User: The target is a response regulator transcription factor from Chloroflexota, possibly just one domain of it: MPATILIVEDHDVVRKSLREWLGAVFPSFDLVEAATGEEAVTLARERPLRAVVMDIGLPQMSGIEATRRIKQAAPATEVVILTIHEGAAYRADATAAGASAYVPKRKMRALLVPTLTALLRTQEESCAAA

The starting binder is a nanobody, numbered sequentially along its chain: QVQLQESGGGLVQAGGSLRLSCAASGTTFSINFMGWYRQAPGKEREFVATIIRDGYTYYADSVKGRFTISRDNAKNTVYLQMNSLKPEDTAVYYCAVYRTPPRTFIITDEYWGQGTQVTVSS

Computed backbone of the complex, before any changes:
């Protein structure tokens, strides 16, 4: 069964662009979308997610809080924060919430795919060894 | 006080090749991401290629198949082999390295070289 990557972004155009891009790069994964942190947490509780690409600036529940709840419910799920925020305080909060990576949107073209690839390969190796 | 030293730029005719190098010194931390960016006159700096410590490479669409990024982890050095060069590749090329804590890909710091000029004549 294909593993699932969840994309969490409240802006429809950005979310669809990420879905198309990541779908082309990771064609063996099932890609799903959420527009809110609450929806993302619900999906993480209902089904196994291999990875989550999480924006911080979501309506109501922030991506940091959503990350914390997802990691509590599904510790094996890798969460990659993808955000316009580059301040040290945001990175510290993401770390404390259990994020696996933090990618500024300004650097997304250079860093998002290598980051996801590295995280997905590590989990793949662990599953194969078990 | 991480210091980056680029070398290998120059003037080359279209279709030619150049190899860029960038050595990182003065670091006590592991460098996970190393990469190359370029900036043509009057344009924004753009991504060219990234390599991570385990050897995974990723390229901008405009350079795929022509450029090869590699690294020597023992020397903390990243390379860019540029083949089939085009006038559109003319730019100042910058190397960049990114610091992450152990066990994460949370970028805490980025460091940039001074740049090396690449000029491709037609």
């Amino acid at each position: 069964m294909p593993a699932t990557i969840l994309i969490v972004e409240d802006h429809d155009v950005v979310r669809k662009s990420l879905r198309e891009w990541l779908g082309a790069v990771f064609p063996s994964f099932d890609l799903v979308e959420a527009a809110t942190g609450e929806e993302a947490v619900t999906l993480a509780r209902e089904r196994p997610l291999r990875a989550v690409v999480m924006d911080i600036g979501l309506p109501q529940m922030s991506g940091i809080e959503a990350t914390r709840r997802i990691k509590q419910a599904a510790p094996a799920t890798e969460v990659v924060i993808l955000t316009i925020h580059e301040g040290a305080a945001y990175r510290a909060d993401a770390t404390a919430a259990g994020a696996s990576a933090y990618v500024p949107k300004r650097k997304m073209r250079a860093l998002l795919v290598p980051t996801l690839t590295a995280l997905l390969r590590t989990q793949e190796e662990s599953c194969a060894a078990a | 006080q991480v210091q980056l030293q680029e070398s290998g730029g120059g003037l080359v005719q279209a279709g030619g090749s150049l190899r860029l190098s960038c050595a990182a010194s003065g670091t006590t931390f592991s460098i996970n991401f190393m990469g190359w960016y370029r900036q043509a006159p009057g344009k924004e700096r753009e991504f060219v290629a990234t390599i991570i410590r385990d050897g995974y490479t990723y390229y901008a669409d405009s350079v795929k198949g022509r450029f090869t990024i590699s690294r020597d982890n023992a020397k903390n050095t990243v390379y860019l082999q540029m083949n089939s060069l085009k006038p559109e590749d003319t730019a100042v090329y910058y190397c960049a390295v990114y610091r992450t804590p152990p066990r994460t890909f949370i970028i805490t710091d980025e460091y940039w070289g001074q740049g090396t000029q690449v000029t491709v004549s037609s």

Where does it sit?

Expert: It covers target helix residues from Arg109 to Arg121, the strand around Tyr102, and the loop carrying Arg106 and Lys107. All structures and binding outcomes here are predicted, not measured. Each mutant is compared with the reference, the best design so far.

User: What does T50N/T104Y do? The binder's CDR2 Thr50 hydrogen-bonds to the backbone of target Ala110, and its CDR3 Thr104 grazes target Ser100.

Expert: This is a much poorer predicted binder, with no reliable placement on the target. Either larger side chain might crowd the interface, but their effects can't be separated.

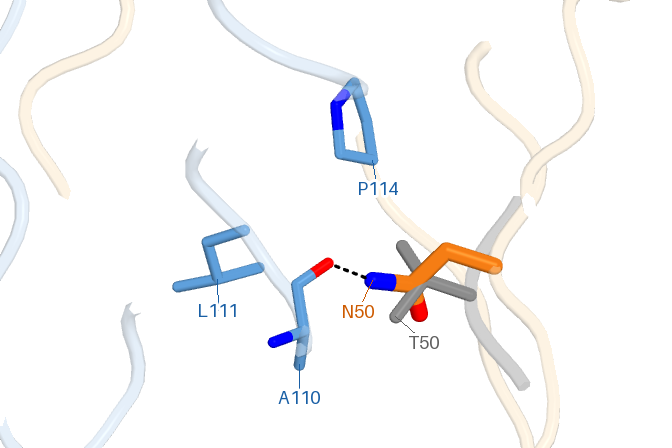
T50N beside target Ala110, Leu111 and Pro114, with the old side chain gray, the new one orange and target residues blue. In every panel, a dashed line is a polar contact in that particular model; the text counts only contacts that most of the models share.

User: And T104A/F105R? The binder's Phe105 makes backbone hydrogen bonds with target Ser100 and Tyr102, and rests against target Ala101, Thr115, Ala118 and Leu119.

Expert: Again a far poorer predicted binder, lacking a trustworthy pose. Putting charged arginine in a largely nonpolar pocket is a plausible cause, though both mutants so far also remove the binder's Thr104.

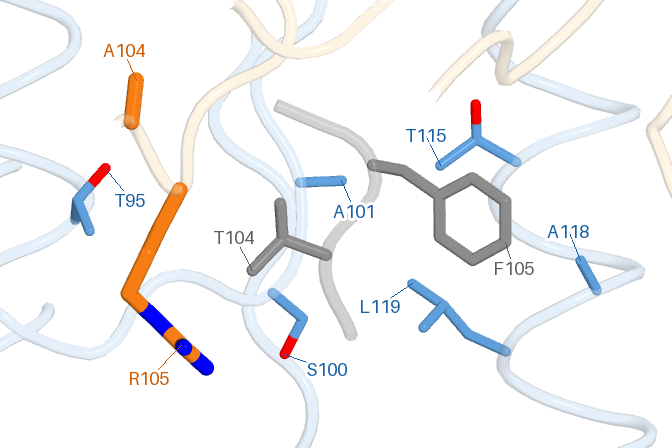
T104A/F105R laid onto the reference pose, near target Ser100, Ala101, Thr115, Ala118 and Leu119.

User: How about F33Y/P101L? In the binder, CDR1 Phe33 lies against target Leu111 and Thr115, while CDR3 Pro101 has no consistent contact.

Expert: The pair gives a better predicted binder and becomes the reference. Tyr33 keeps target Leu111 and hydrogen-bonds to target Thr115, while Leu101 brushes target Thr95. The binder's Ile107 leaves target Leu111 and gains a backbone bond with target Tyr102. The added hydroxyl may help, but neither substitution can take sole credit.

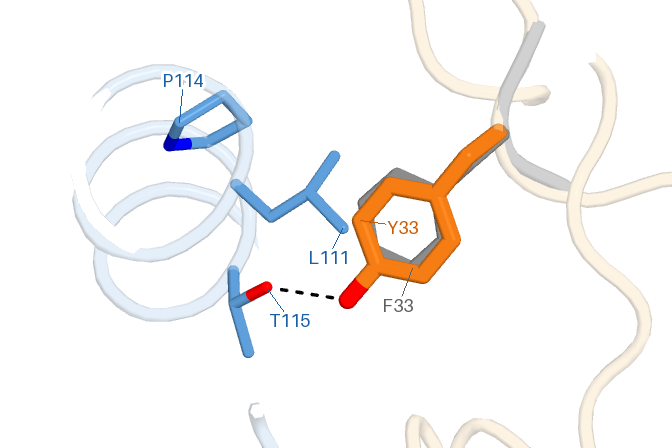
F33Y with target Leu111, Pro114 and Thr115.

User: What about I106M/E110T, both in CDR3? Ile106 contacts target Arg91, Thr95, Ala101 and Tyr102, and Glu110 forms salt bridges with target Arg106 and Lys107.

Expert: That makes a poorer predicted binder. Met106 trades target Arg91 for Ala94, Thr110 offers only a hydrogen bond to target Lys107, and the binder's Phe105 loses its backbone bond to target Ser100. The missing charge pairing probably costs something, and the flexible methionine may too.

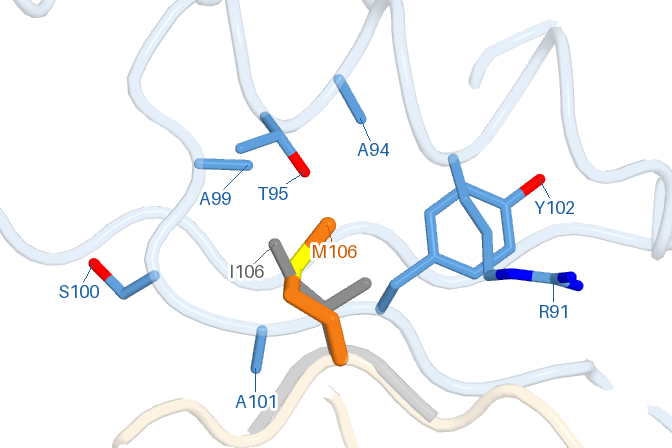
I106M among target Arg91, Ala94, Thr95, Ala101 and Tyr102.

User: Take Y56L/T108D. The binder's CDR2 Tyr56 leans on target Pro114 and Thr117, and its CDR3 Thr108 just reaches target Arg91.

Expert: It is a comparable predicted binder, so the reference stays. Leu56 retains target Thr117 but exchanges Pro114 for Ala118. Asp108 lies against target Arg91 without forming a salt bridge. Gains and losses may simply cancel.

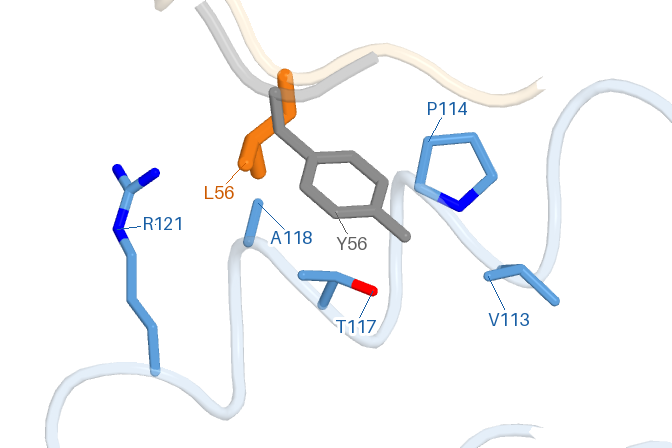
Y56L beside target Pro114, Thr117 and Ala118.

User: What happens with F105H, in the pocket lined by target Ala101, Thr115, Ala118 and Leu119?

Expert: The mutant is neither a better nor a poorer predicted binder, and isn't kept. His105 preserves the backbone bonds and most of the packing, losing target Ala118. A flat ring that can remain uncharged seems an adequate stand-in.

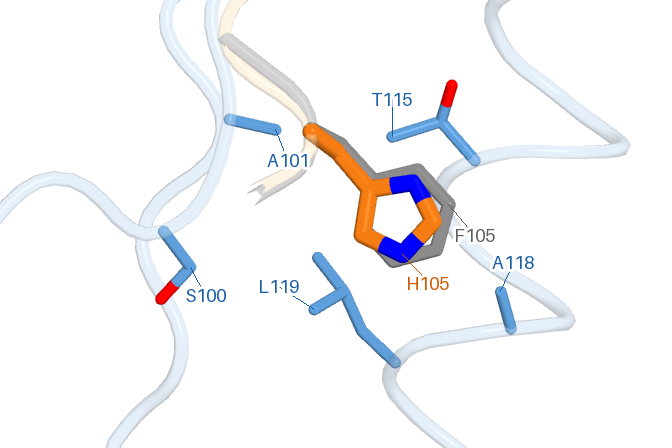
F105H with target Ser100, Ala101, Thr115, Ala118 and Leu119.

User: And Y56I, replacing the tyrosine that meets target Pro114 and Thr117?

Expert: Isoleucine yields a better predicted binder, the new reference. It holds both contacts and adds target Ala118 and Arg121, although the binder's Asp54 loses its salt bridge to that arginine. Branching close to the backbone may fit this helix face especially well, since leucine let go of target Pro114, though that mutant also carried T108D.

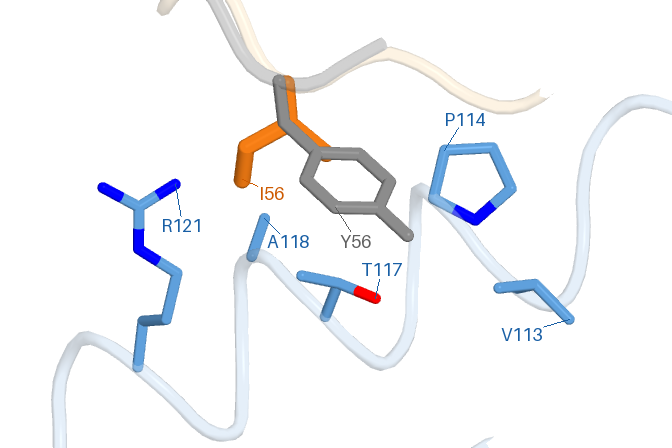
Y56I against target Pro114, Thr117, Ala118 and Arg121.

User: What of L101I? The binder's Leu101 only skims target Thr95.

Expert: It comes out an equivalent predicted binder, and leucine stays. Ile101 makes the same glancing contact, so the branching probably matters little at this edge.

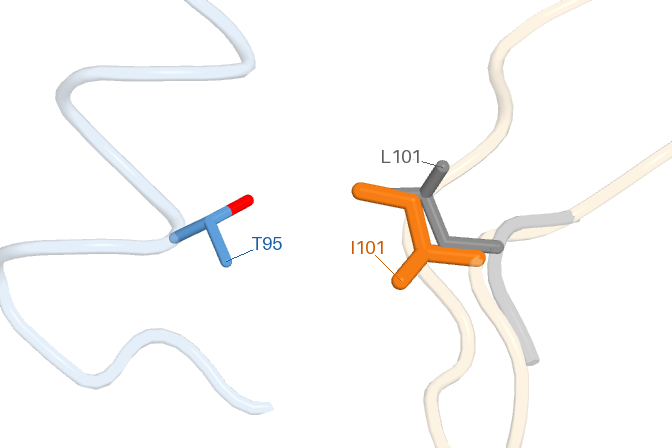
L101I near target Thr95.

User: How does Y98E fare? In the reference, CDR3 Tyr98 contacts target Lys107 and Leu111 and hydrogen-bonds to the lysine.

Expert: This one is a better predicted binder and takes over as the reference. Glu98 forms a salt bridge with target Lys107 while still touching Leu111, and the binder's framework Tyr37 gains a hydrogen bond to the same lysine. Glutamate likely suits the spot because its tip complements the positive charge while its carbon stem can still pack.

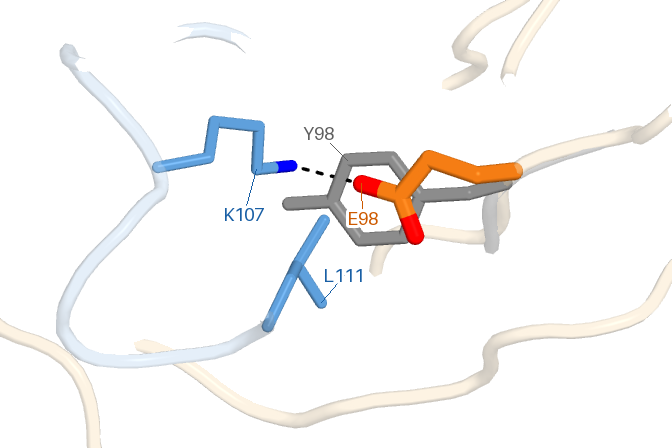
Y98E with target Lys107 and Leu111.

User: Consider Y58H. CDR2 Tyr58 now hydrogen-bonds to target Trp21 and covers target Val113 and Pro114.

Expert: The result is a similar predicted binder, leaving the reference unchanged. His58 keeps the packing and bonds to the backbone of target Arg109 instead of Trp21. Apparently either polar ring can serve.

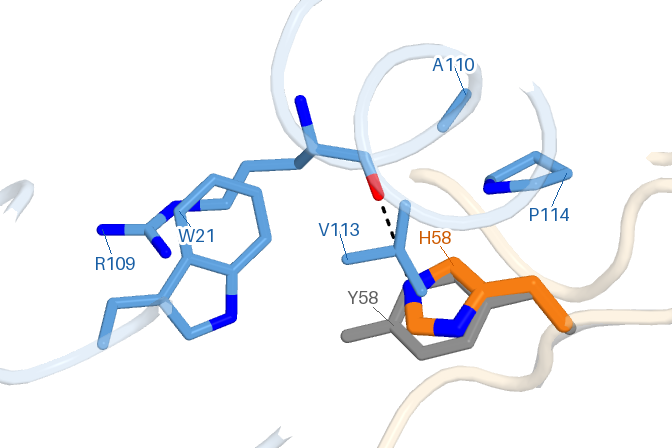
Y58H among target Trp21, Arg109, Val113 and Pro114.

User: What about Y33F/I106L? Tyr33 touches target Leu111 and bonds to Thr115, while Ile106 sits against target Thr95, Ala101 and Tyr102.

Expert: Together they make a poorer predicted binder. Phe33 keeps target Leu111 but has no hydroxyl for Thr115, and Leu106 loses target Thr95. The bond from the binder's Thr50 to target Ala110 also disappears. This fits a useful hydroxyl at 33, but the altered shape at 106 could equally be responsible.

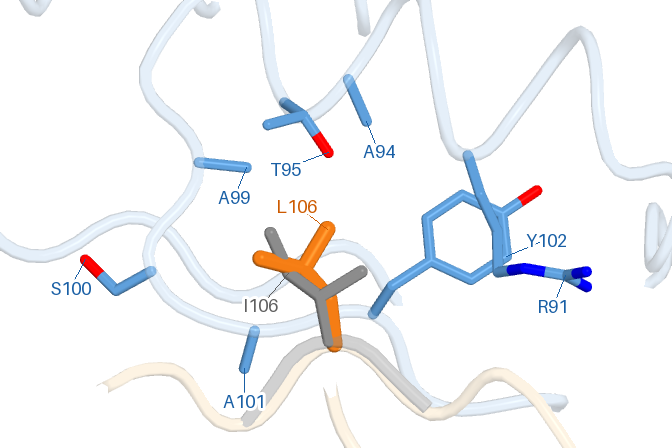
I106L near target Thr95, Ala101 and Tyr102.

User: And I106E alone, at that same patch of target Thr95, Ala101 and Tyr102?

Expert: Glutamate produces a much poorer predicted binder. It hydrogen-bonds to target Thr95 and touches Arg91 and Tyr102, but leaves Ala101. The binder's Phe105 and Ile107 lose their backbone bonds to target Tyr102, and Phe105 its bond to target Ser100. Nonpolar packing here probably holds CDR3 against the target strand, and a charge disturbs that pairing.

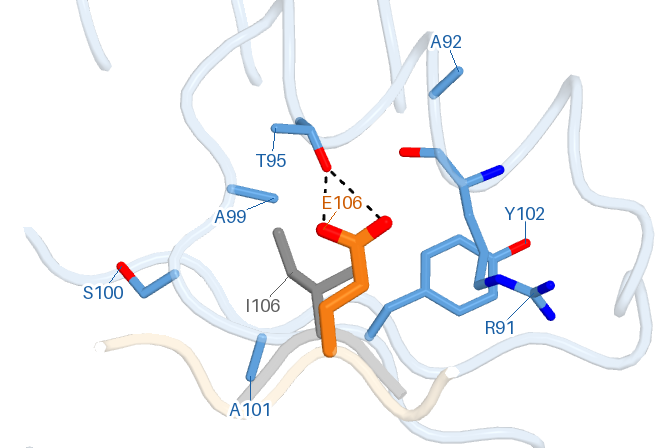
I106E with target Arg91, Thr95, Ala101 and Tyr102.

User: What does Y33V do to the tyrosine's contacts with target Leu111 and Thr115?

Expert: Valine leaves a poorer predicted binder. It scarcely reaches target Leu111 and cannot hydrogen-bond to Thr115. The binder's Tyr37 also loses its bond to target Lys107, and its Ile107 the bond to target Tyr102. Valine seems too short to fill the space and support its neighbors.

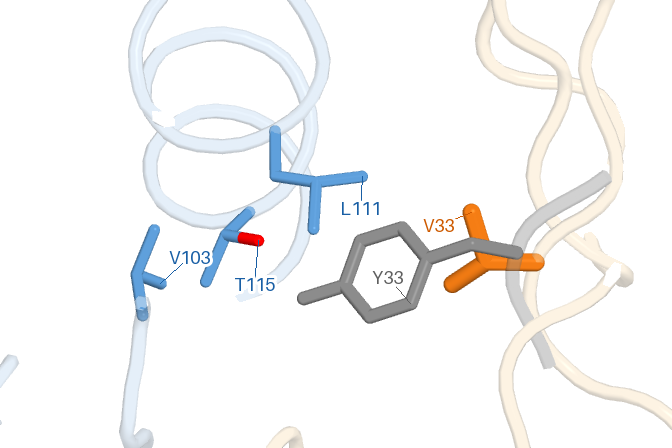
Y33V beside target Leu111 and Thr115.

User: How about Y58P, where the tyrosine meets target Trp21, Val113 and Pro114?

Expert: That is a far poorer predicted binder. Pro58 contacts only target Pro114, and the binder's Tyr37 and Thr50 both lose their hydrogen bonds to the target. Proline lacks the reach of tyrosine or histidine and, having no backbone NH, may also distort the nanobody's strand.

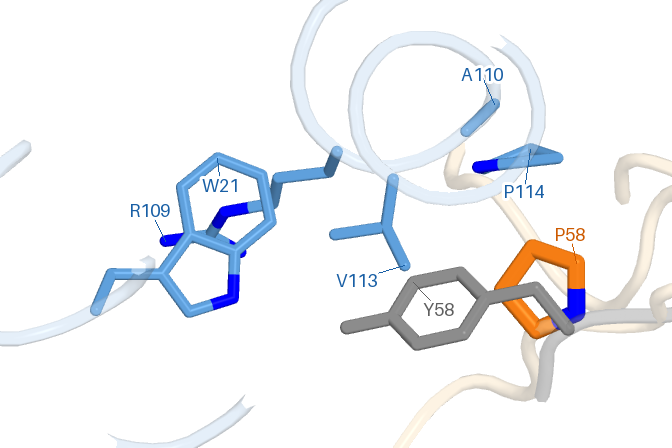
Y58P with target Trp21, Val113 and Pro114.

User: And E110V? The binder's Glu110 pairs with target Arg106 and Lys107.

Expert: The substitution gives a poorer predicted binder. Val110 merely rests against target Lys107, with no salt bridges, and the binder's Tyr37 stops bonding to that lysine. As the threonine mutant suggested, this basic loop appears to favor an acidic partner.

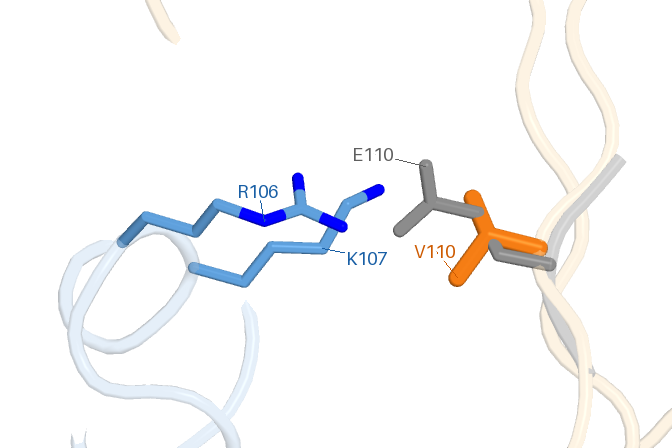
E110V beside target Arg106 and Lys107.

User: What happens with E98G/E110D? Glu98 pairs with target Lys107 and touches Leu111, while Glu110 bridges target Arg106 and Lys107.

Expert: The combination is a much poorer predicted binder. Asp110 retains its salt bridges, but Gly98 makes no lasting contact. The binder's Tyr37 comes away from target Lys107 and Ala110, and its Ile107 loses the bond to target Tyr102. Glycine is the likelier cause, removing charge and packing while loosening the backbone, though the shorter aspartate may contribute.

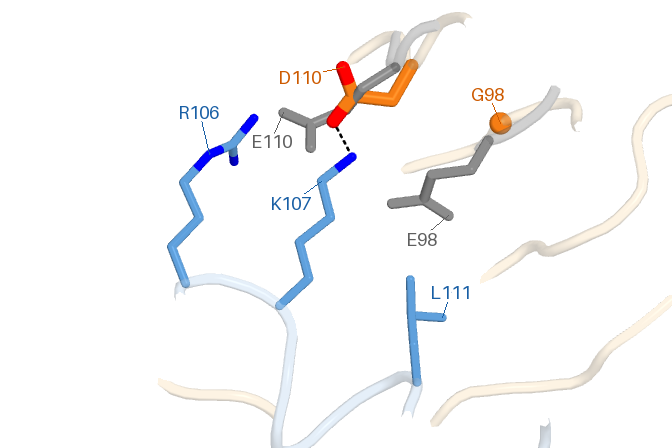
E98G/E110D with target Arg106, Lys107 and Leu111.

User: What about I107N? The backbone of the binder's Ile107 hydrogen-bonds to target Arg91 and Tyr102.

Expert: With asparagine, the design is a poorer predicted binder. The bond to target Arg91 survives, but the one to Tyr102 goes, as do the hydrogen bonds from the binder's Tyr37 and Thr50. Since isoleucine's contacts here use its backbone, the effect is probably indirect: its side chain may favor the extended shape needed for strand pairing.

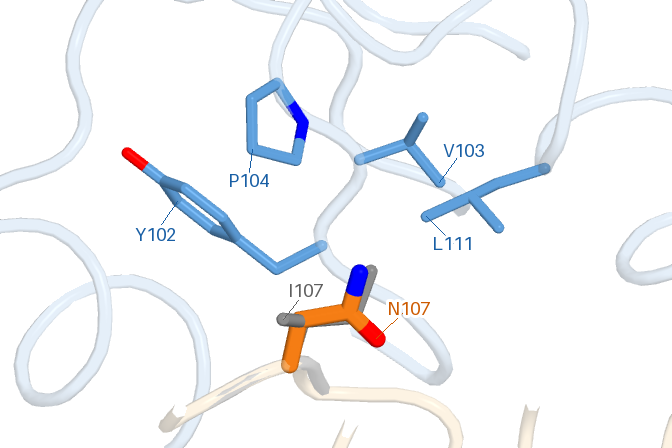
I107N near target Tyr102, Val103, Pro104 and Leu111.

User: Which design is best overall?

Expert: The one carrying F33Y/Y56I/Y98E/P101L is a far better predicted binder than the start, with a confidently modelled interface: QVQLQESGGGLVQAGGSLRLSCAASGTTFSINYMGWYRQAPGKEREFVATIIRDGITYYADSVKGRFTISRDNAKNTVYLQMNSLKPEDTAVYYCAVERTLPRTFIITDEYWGQGTQVTVSS

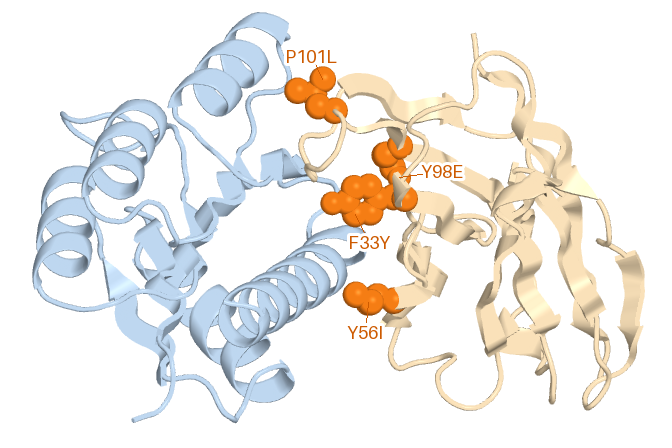
The whole final complex, with the target pale blue, the binder pale orange and side chains that differ from the start as orange spheres.

User: So what does this target want from a binder?

Expert: The predictions favor a CDR3 whose backbone, at binder positions 105 and 107, pairs with target Ser100 and Tyr102. That goes with a ring at 105, phenylalanine or histidine, and isoleucine at 106 and 107. They also favor glutamate at binder positions 98 and 110, facing the basic loop of target Arg106 and Lys107.

Along the target helix, the preferred binder residues are Tyr33 for target Leu111 and Thr115, Ile56 for the face from target Pro114 to Arg121, and tyrosine or histidine at 58 over target Val113. The binder's Tyr37, Phe47 and Thr50 surround target Ala110, though none is varied alone. Binder position 101 accepts leucine or isoleucine.

The predictions argue against glutamate at binder position 106, asparagine at 107, proline at 58, and valine at 33 or 110. Arginine at 105, glycine at 98 and changes at 50 or 104 also look risky, but that evidence comes only from paired substitutions.